Designing a minibinder against a Paenibacillus MarR family regulator

A tyrosine sat at the start of a helix, just past a short loop, offering both an aromatic ring and a hydroxyl group to a partner. It belonged to our target, a DNA-binding transcriptional regulator of the MarR family from Paenibacillus. The partner was a minibinder of 67 residues. Every structure and outcome you will meet here was computed, and none was measured in an experiment.

The target sequence: MPFYDLDASFGFLLGKAYRRMSQLLLLRFKPYNITPEQWTILCRLQGNDGISQKELAARADKDPPTTTRILDVLERKGYVRREMNAEDRRSFCVYSTPLGKELAEKLVPIEIQALQDAAGDIPYAQLELLKQLLLQIGRTAEQLHDSQVQDK

The starting binder: GGSGSDEEEEKEFLKRLTERFAVEMLEILDRALKAAKARGDDASAKQIEKNQRQVMRNFDRDMKKLS

Folding the sequences together gives this model.
């Protein structure tokens, strides 16, 4: 072994699993011409019509420039619309169109089926623990990052 | 020590996780089913009902292993 084995790294494995799941979802979403990134934004918007782009970005765990790019695409496709924020003219409030709401509803069961297929026969308790562990790791990584940025 | 009390606590914990996962999935699928029916989307409704049955089968499988 001439160097560090990435297959022993859970950090590398997390990224690999994410990329593989994204590829599967892209394939399953192909009839709708929607990427997993676009799906995430549209999904987080459901039930939250009128929130700011900044709030939507935070809920989607994406930076503001990426969120703006995705919203430009979704608006061009007729799935969202934006209005200038009455309380802050430098920001926009984001809304789902009826077409966007219908698309989001159709994609939910497609994503769920893809996740069930990928999970195979893994027991539900293990999948629930995996969700909790991923949330814990993400929170700890965010806290460590924020602490180091505040130090200088 | 591997006492029966520790094993019973572990099984109960795993049962709660199994229930939590299944209940959340079924709630999401129920909302999706209502939406599909409201828009008249029979193909989606049938697929969602298949997903619900799969969730129930997986739940029953896991609970039997923990009984």
């Amino acid at each position: 072994m001439p160097f560090y084995d990435l297959d022993a790294s859970f950090g590398f494995l997390l990224g690999k699993a994410y990329r593989r799941m994204s590829q599967l979802l892209l394939l399953r979403f192909k009839p709708y011409n929607i990427t997993p990134e676009q799906w995430t934004i549209l999904c987080r918007l459901q039930g939250n019509d009128g929130i700011s782009q900044k709030e939507l970005a935070a809920r989607a765990d994406k930076d503001p420039p990426t969120t703006t790019r995705i919203l430009d695409v979704l608006e061009r496709k007729g799935y969202v619309r934006r209005e200038m924020n009455a309380e802050d003219r430098r920001s926009f409030c984001v809304y789902s169109t009826p077409l966007g709401k219908e698309l989001a509803e159709k994609l939910v069961p497609i994503e769920i089926q893809a996740l069930q297929d990928a999970a195979g026969d893994i027991p539900y308790a293990q999948l629930e623990l995996l969700k909790q562990l991923l949330l814990q790791i993400g929170r700890t990584a965010e806290q460590l990052h924020d602490s180091q940025v505040q130090d200088k | 020590g591997g006492s029966g009390s520790d094993e019973e606590e572990e099984k109960e914990f795993l049962k709660r996780l199994t229930e939590r996962f299944a209940v959340e999935m079924l709630e999401i699928l129920d909302r999706a089913l209502k939406a599909a029916k409201a828009r008249g989307d029979d193909a989606s409704a049938k697929q969602i009902e298949k997903n619900q049955r799969q969730v129930m089968r997986n739940f029953d499988r896991d609970m039997k292993k923990l009984s």

That tyrosine was Y124. Like it, all the target residues we need are numbered above 100, so lower numbers always mean the binder. Both binder helices met Y124, the first through F21 and A22, the second through V55, N58 and D62. Nearby, binder L17 lay against target A125, E128 and L129. Farther along, binder I28 and L29 covered target I112, and binder I48 rested on target P109. Salt bridges joined binder E24, R39 and R61 to target K131, E105 and D121, respectively.

A script chose the mutations. Each candidate was built on the best design so far, which I will call the baseline, and was compared with it. Mutations were carried forward only when the candidate improved on that baseline.

We begin with F21W, whose predicted outcome for engagement of the target was essentially no change. The phenylalanine had lain among target Y124, L127, E128 and K131, and tryptophan kept all but K131. Elsewhere, binder M25 left Q116, and Q54 lost its hydrogen bond to Q113. The site apparently had room for a larger ring, without any net gain.

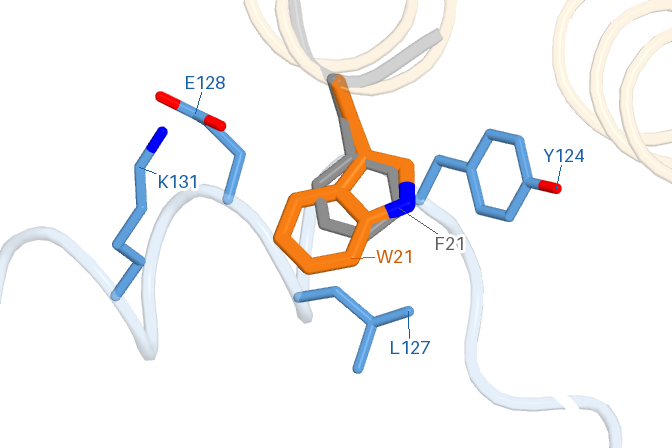
F21W beside target Y124, L127, E128 and K131, with the old side chain in gray, the new one in orange and the target's residues in blue. In every panel, a dashed line is a polar contact in that particular model; the discussion ignores those that don't recur across predictions.

Variant A35L behaved in the prediction as a compromised binder. Leucine touched target E105, as alanine had, but along the same helix I28 lost touch with target I112 and R39 with target E102. Perhaps the extra bulk nudged the first helix away from the surface.

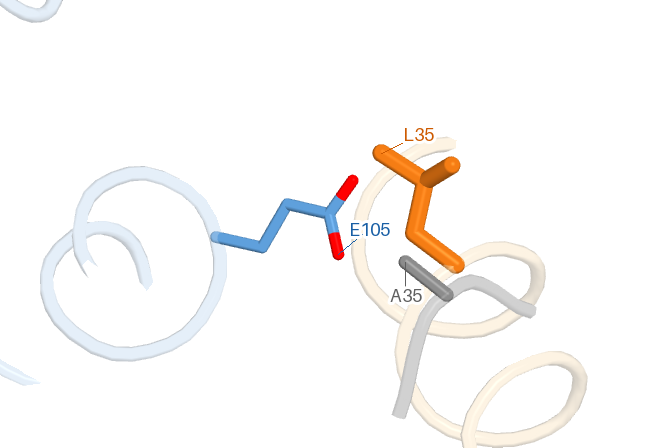
A35L next to target E105.

L17I was evaluated for its effect on binding, and the computed call was strongly unfavorable. Isoleucine still reached target A125, E128 and L129. Binder Q54 lost its hydrogen bond to Q113, but that had happened harmlessly with F21W, so the contacts did not explain so large a drop. One possibility is that isoleucine, branching right beside the backbone, fitted this helical position poorly.

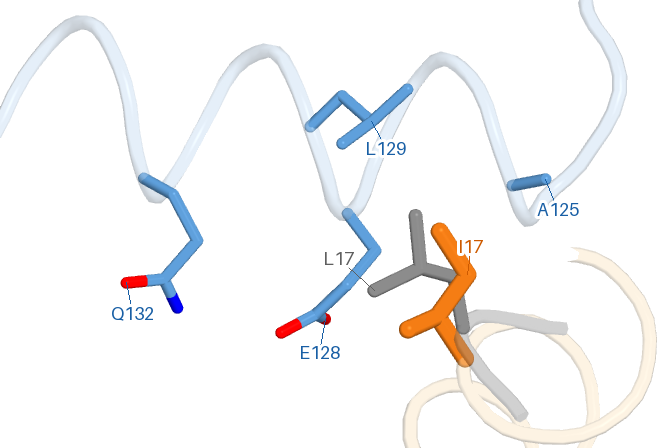
L17I with target A125, E128, L129 and Q132.

L17Q, when placed in the baseline, shifted predicted binding unfavorably. Glutamine stayed against target A125 and E128 but gave up L129, and the hydrogen bond from Q54 to Q113 went again. A polar amide was presumably a poorer neighbor for the target's leucine than another leucine had been.

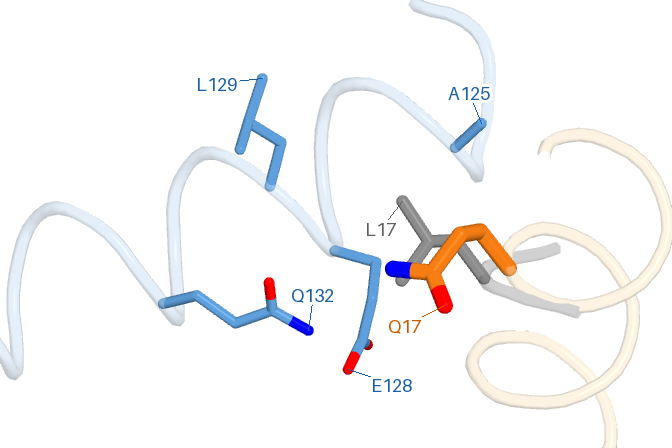
L17Q facing target A125, E128, L129 and Q132.

The A22G/R61E candidate was expected to associate far less readily than the baseline. It could not be placed reliably on the target, so we have only the old contacts to reason from. A22 had touched target Y124, and R61 had paired with target D121. Glycine removes a methyl group and tends to loosen a helix, while glutamate would set one acid against another. Either could have done the damage.

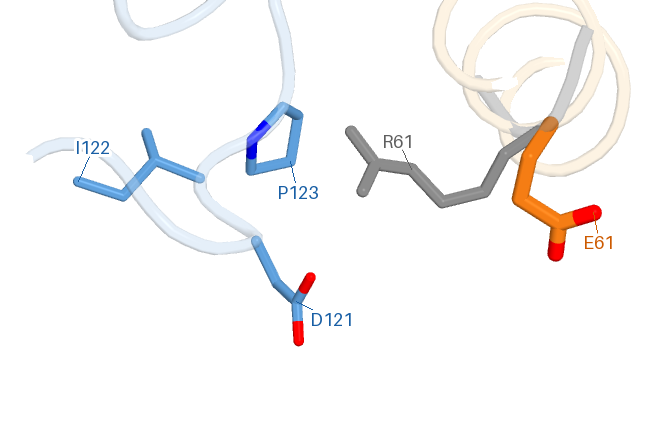
R61E near target D121, I122 and P123, with the variant laid onto the earlier design's pose.

By prediction, F21A/R39D/V55Y made binding much weaker, and no dependable arrangement of the complex emerged. Alanine removed the ring that had lain against target Y124 and L127, and aspartate reversed the charge that had paired with target E105. Tyrosine added bulk where V55 had met Y124. We cannot divide the blame among them.

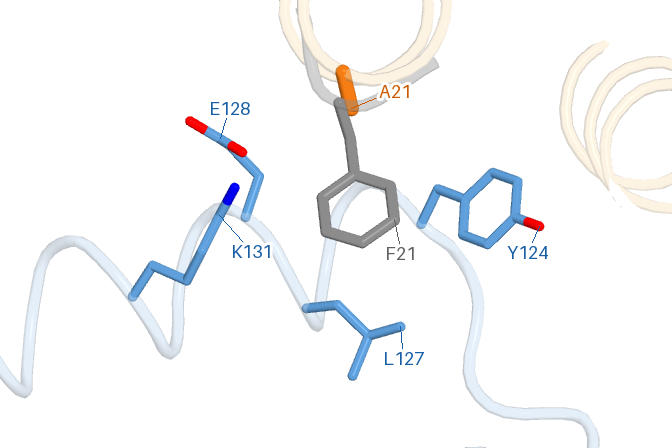
F21A with target Y124, L127, E128 and K131.

The computed outcome of T18Y/Q54A/N58M was a large loss, with the binder's position left uncertain. T18 had only grazed target Y124 and A125, and tyrosine may have been too big there. On the second helix, Q54 and N58 had made hydrogen bonds to target Q113 and Y124, which alanine and methionine were ill equipped to replace.

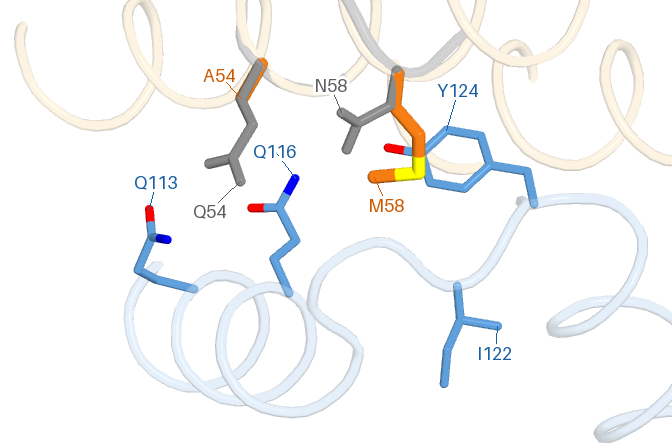
Q54A and N58M with target Q113, Q116, I122 and Y124, the variant overlaid on the earlier design's pose.

Variant T18S/I28M was modelled as a poorer binder. Serine settled against target A125, which threonine had only brushed, and methionine kept the isoleucine's contact with I112. Binder R39 also reached target K106, and F59 reached Y124. These contacts did not account for the decline, and they remind us that touching more of the target need not help.

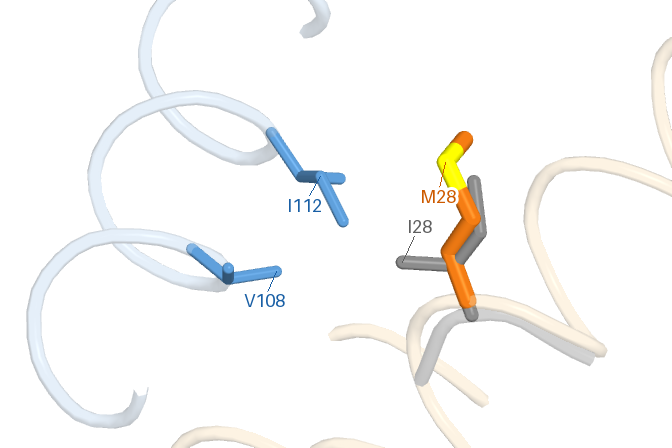
I28M beside target V108 and I112.

For L17Q/Q47N/R61K, the call on predicted binding was strongly unfavorable, and the complex had no trustworthy geometry. We have already seen L17Q lose ground alone. The other mutations kept their chemical character but shortened the side chains that had reached target Q113 and D121, which may have added to the cost.

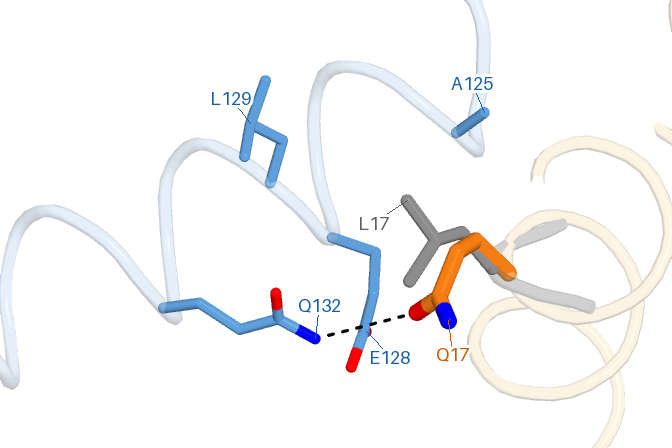
L17Q shown against target A125, E128, L129 and Q132.

Placed in the baseline, F21S/L29Y shifted computed binding sharply for the worse, leaving the new contacts unknown. A small polar serine replaced the ring beside target Y124 and L127, and a bulky tyrosine replaced the leucine on target I112. Both candidates that removed the ring at 21 had now fared very badly, though neither removed it in isolation.

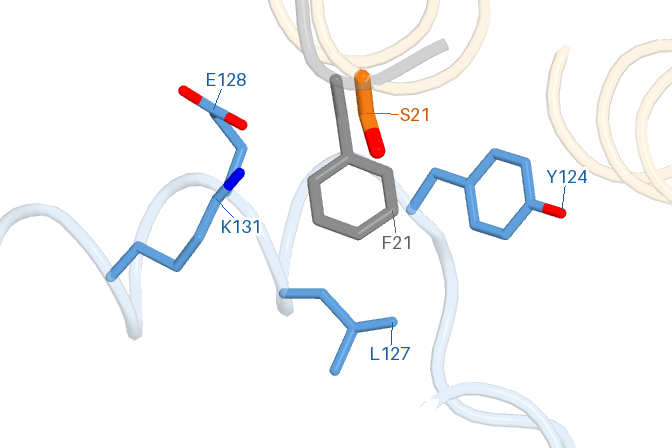
F21S among target Y124, L127, E128 and K131.

Q54E made predicted binding little different. Glutamate, much the same shape as glutamine, preserved the hydrogen bond to target Q113 and the contact with Q116. It also brought a negative charge close to target D117, with no evident net penalty.

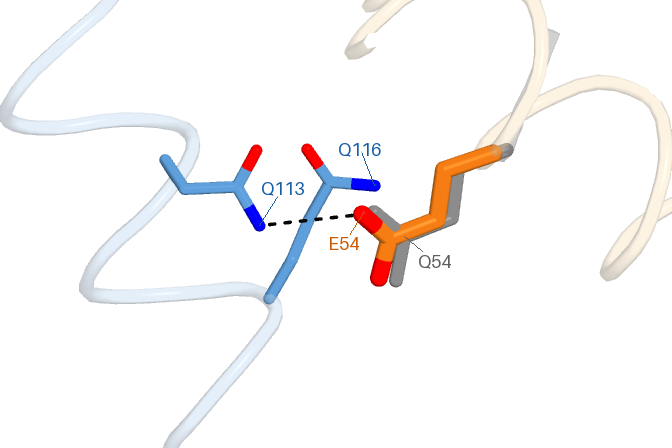
Q54E with target Q113 and Q116.

The modelled outcome of L17F for engagement of the target was no real change. Phenylalanine retained target A125, E128 and L129 and extended to Q132. Taken with isoleucine and glutamine, this suggested that position 17 suited a hydrophobic side chain with no branch next to the backbone. Our baseline was still the starting design.

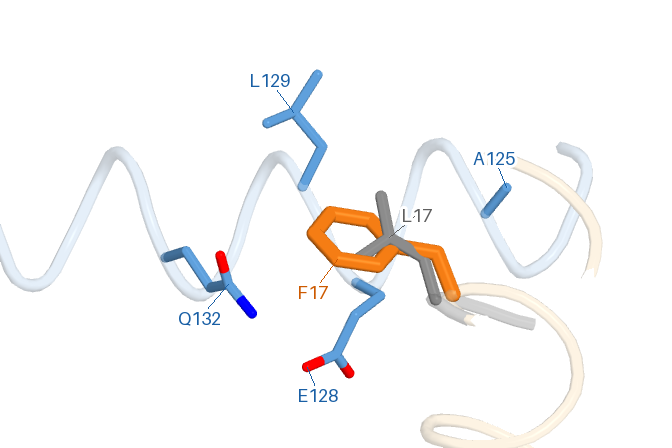
L17F alongside target A125, E128, L129 and Q132.

Variant S44T behaved in the prediction as an improved binder and became the baseline. On the second helix, serine had made no lasting contact with the target, whereas threonine lightly brushed K106 and P109. Its added methyl group may have filled a little space at the edge of the interface. Those touches were faint, however, and I28 loosened from target I112, so the explanation is tentative.

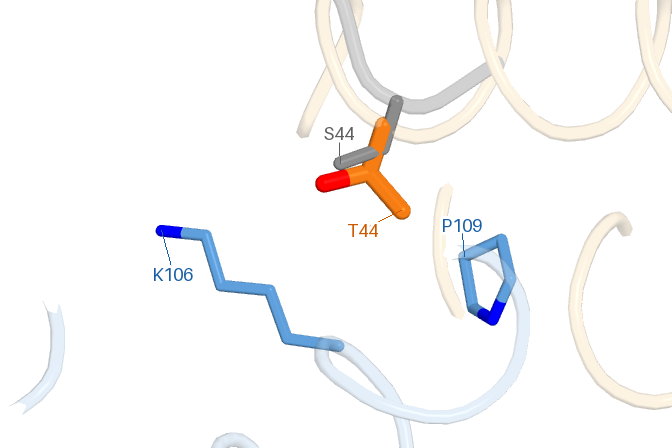
S44T near target K106 and P109.

Q47H was evaluated on that new baseline, and the computed call was strongly unfavorable. Glutamine by now only skimmed target P109 and Q113. Histidine pressed against P109 and I110, and binder N58 gained a hydrogen bond to target Q116. The rigid ring may have been awkward there, but nothing in the contacts clearly explained the loss.

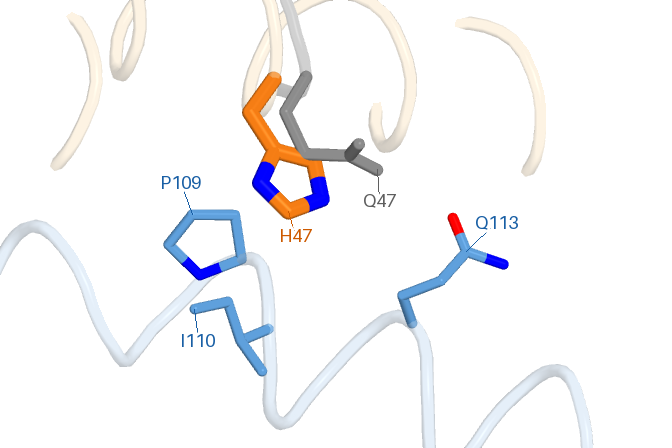
Q47H with target P109, I110 and Q113.

The L17E/Q47N/D62E candidate was predicted to associate much less readily than the baseline, and it found no convincing placement. Glutamate at 17 would put a negative charge beside target E128, where leucine had offered a nonpolar surface. Asparagine shortened the lightly engaged Q47. D62 had rested on target P123 and hydrogen bonded to the backbone of Y124, a geometry that a longer acid might miss. Their separate effects remained unknown.

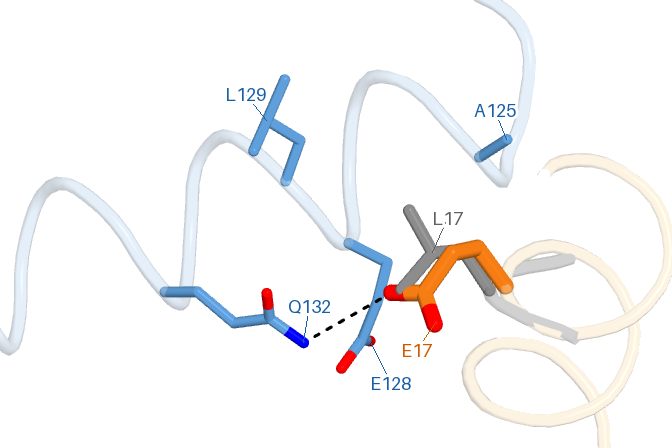
L17E facing target A125, E128, L129 and Q132.

In the prediction, F21W/N51I made binding stronger, and both mutations joined S44T in the baseline. Tryptophan covered target Y124, L127, E128 and K131, just as phenylalanine had. At 51, a hydrogen bond to the backbone of target P109 gave way to isoleucine lying against P109 and Q113. Since F21W alone had been neutral, it is tempting to credit this new nonpolar contact, but that was on an earlier baseline, and N51I was never tried by itself.

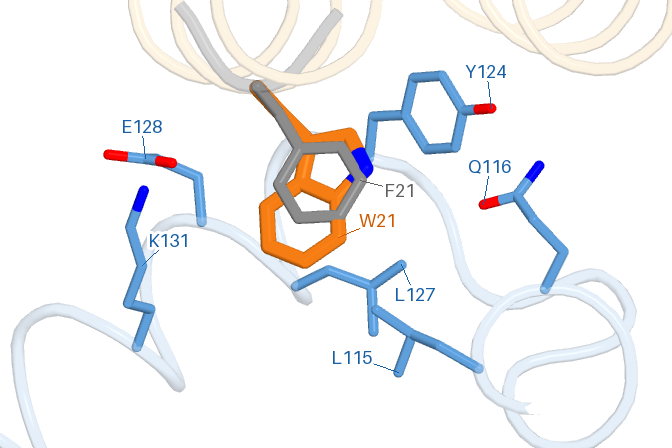
F21W among target L115, Q116, Y124, L127, E128 and K131.

The expected outcome of M25N/I48S for binding was about no change. Methionine had leaned on target I112 and isoleucine on P109, and their smaller, polar replacements scarcely reached those partners. Meanwhile, binder I28 regained I112 and L29 picked up P109, so neighboring side chains may have compensated. The pair was not kept.

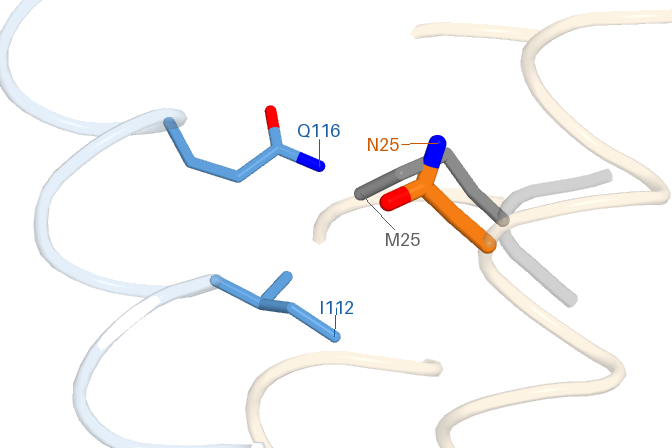
M25N beside target I112 and Q116.

Variant R61M/D62S behaved as a weaker binder in the calculation. Methionine lost the arginine's salt bridge to target D121 and found no stable contact in its place. Serine only grazed P123 and Y124, without the aspartate's hydrogen bond to the backbone. Together they probably loosened the end of the second helix from the target's loop.

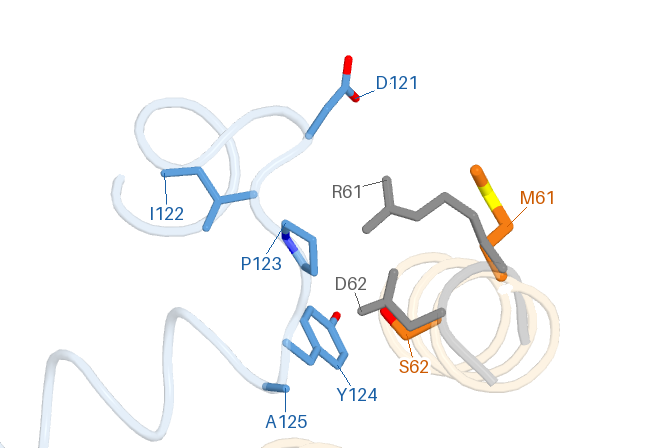
R61M and D62S with target D121, I122, P123, Y124 and A125.

I28K/I48S/E49Q was evaluated for binding, and the predicted call was favorable, so all three mutations were kept. Lysine lay against target I112, which isoleucine had only brushed in this baseline, plausibly using the hydrocarbon stretch of its long side chain. Serine at 48 again drew back from P109, while binder L29 gained P109 and A32 gained V108. Position 49 had no consistent target contact before or after. The first helix may have seated more closely, but no single mutation can take the credit.

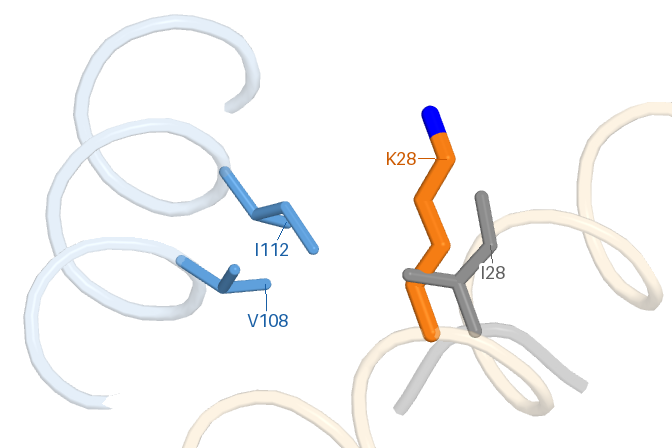
I28K next to target V108 and I112.

That candidate was the best design overall. It carried F21W/I28K/S44T/I48S/E49Q/N51I, was predicted to be a far better binder than the starting design, and had a confidently modelled interface.

The final sequence: GGSGSDEEEEKEFLKRLTERWAVEMLEKLDRALKAAKARGDDATAKQSQKIQRQVMRNFDRDMKKLS

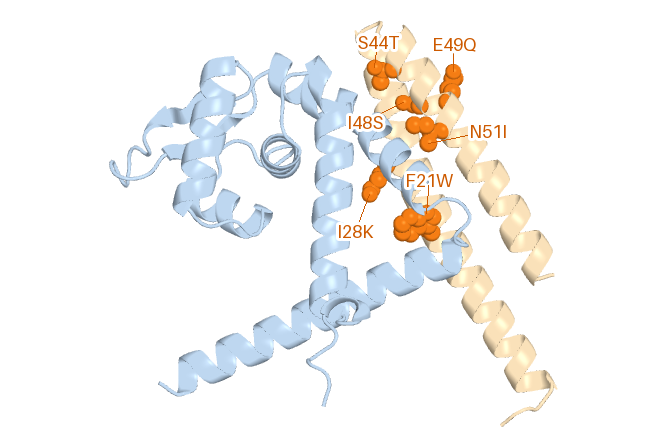
The whole final complex, with the target in pale blue, the binder in pale orange and the side chains that differ from the start as orange spheres.

So what did this target want from a binder? The predictions favored keeping target Y124 surrounded, with an aromatic ring at binder position 21, compact nonpolar side chains at 22 and 55, and a hydrogen bond from N58. Beside that cluster, position 17 did best with leucine or phenylalanine. At the target's loop, the favored designs kept R61 paired with D121 and D62 bonded to the Y124 backbone. They also kept the salt bridges from E24 to target K131 and from R39 to target E105, although none of these polar contacts was tested alone.

Along the target helix bearing P109, I112 and Q113, the predictions favored threonine at 44 and, as parts of combinations, isoleucine at 51 and lysine at 28, with L29 retained. Position 48 tolerated serine in the combinations tried, and either glutamine or glutamate at 54 could hydrogen bond to Q113.

The clearest things to avoid, on these predictions, were isoleucine or glutamine at 17, leucine at 35 and histidine at 47. Combinations that stripped the ring from 21, reversed the charge at 39 or 61, or removed the hydrogen bonding groups facing target Y124 were disfavored as well.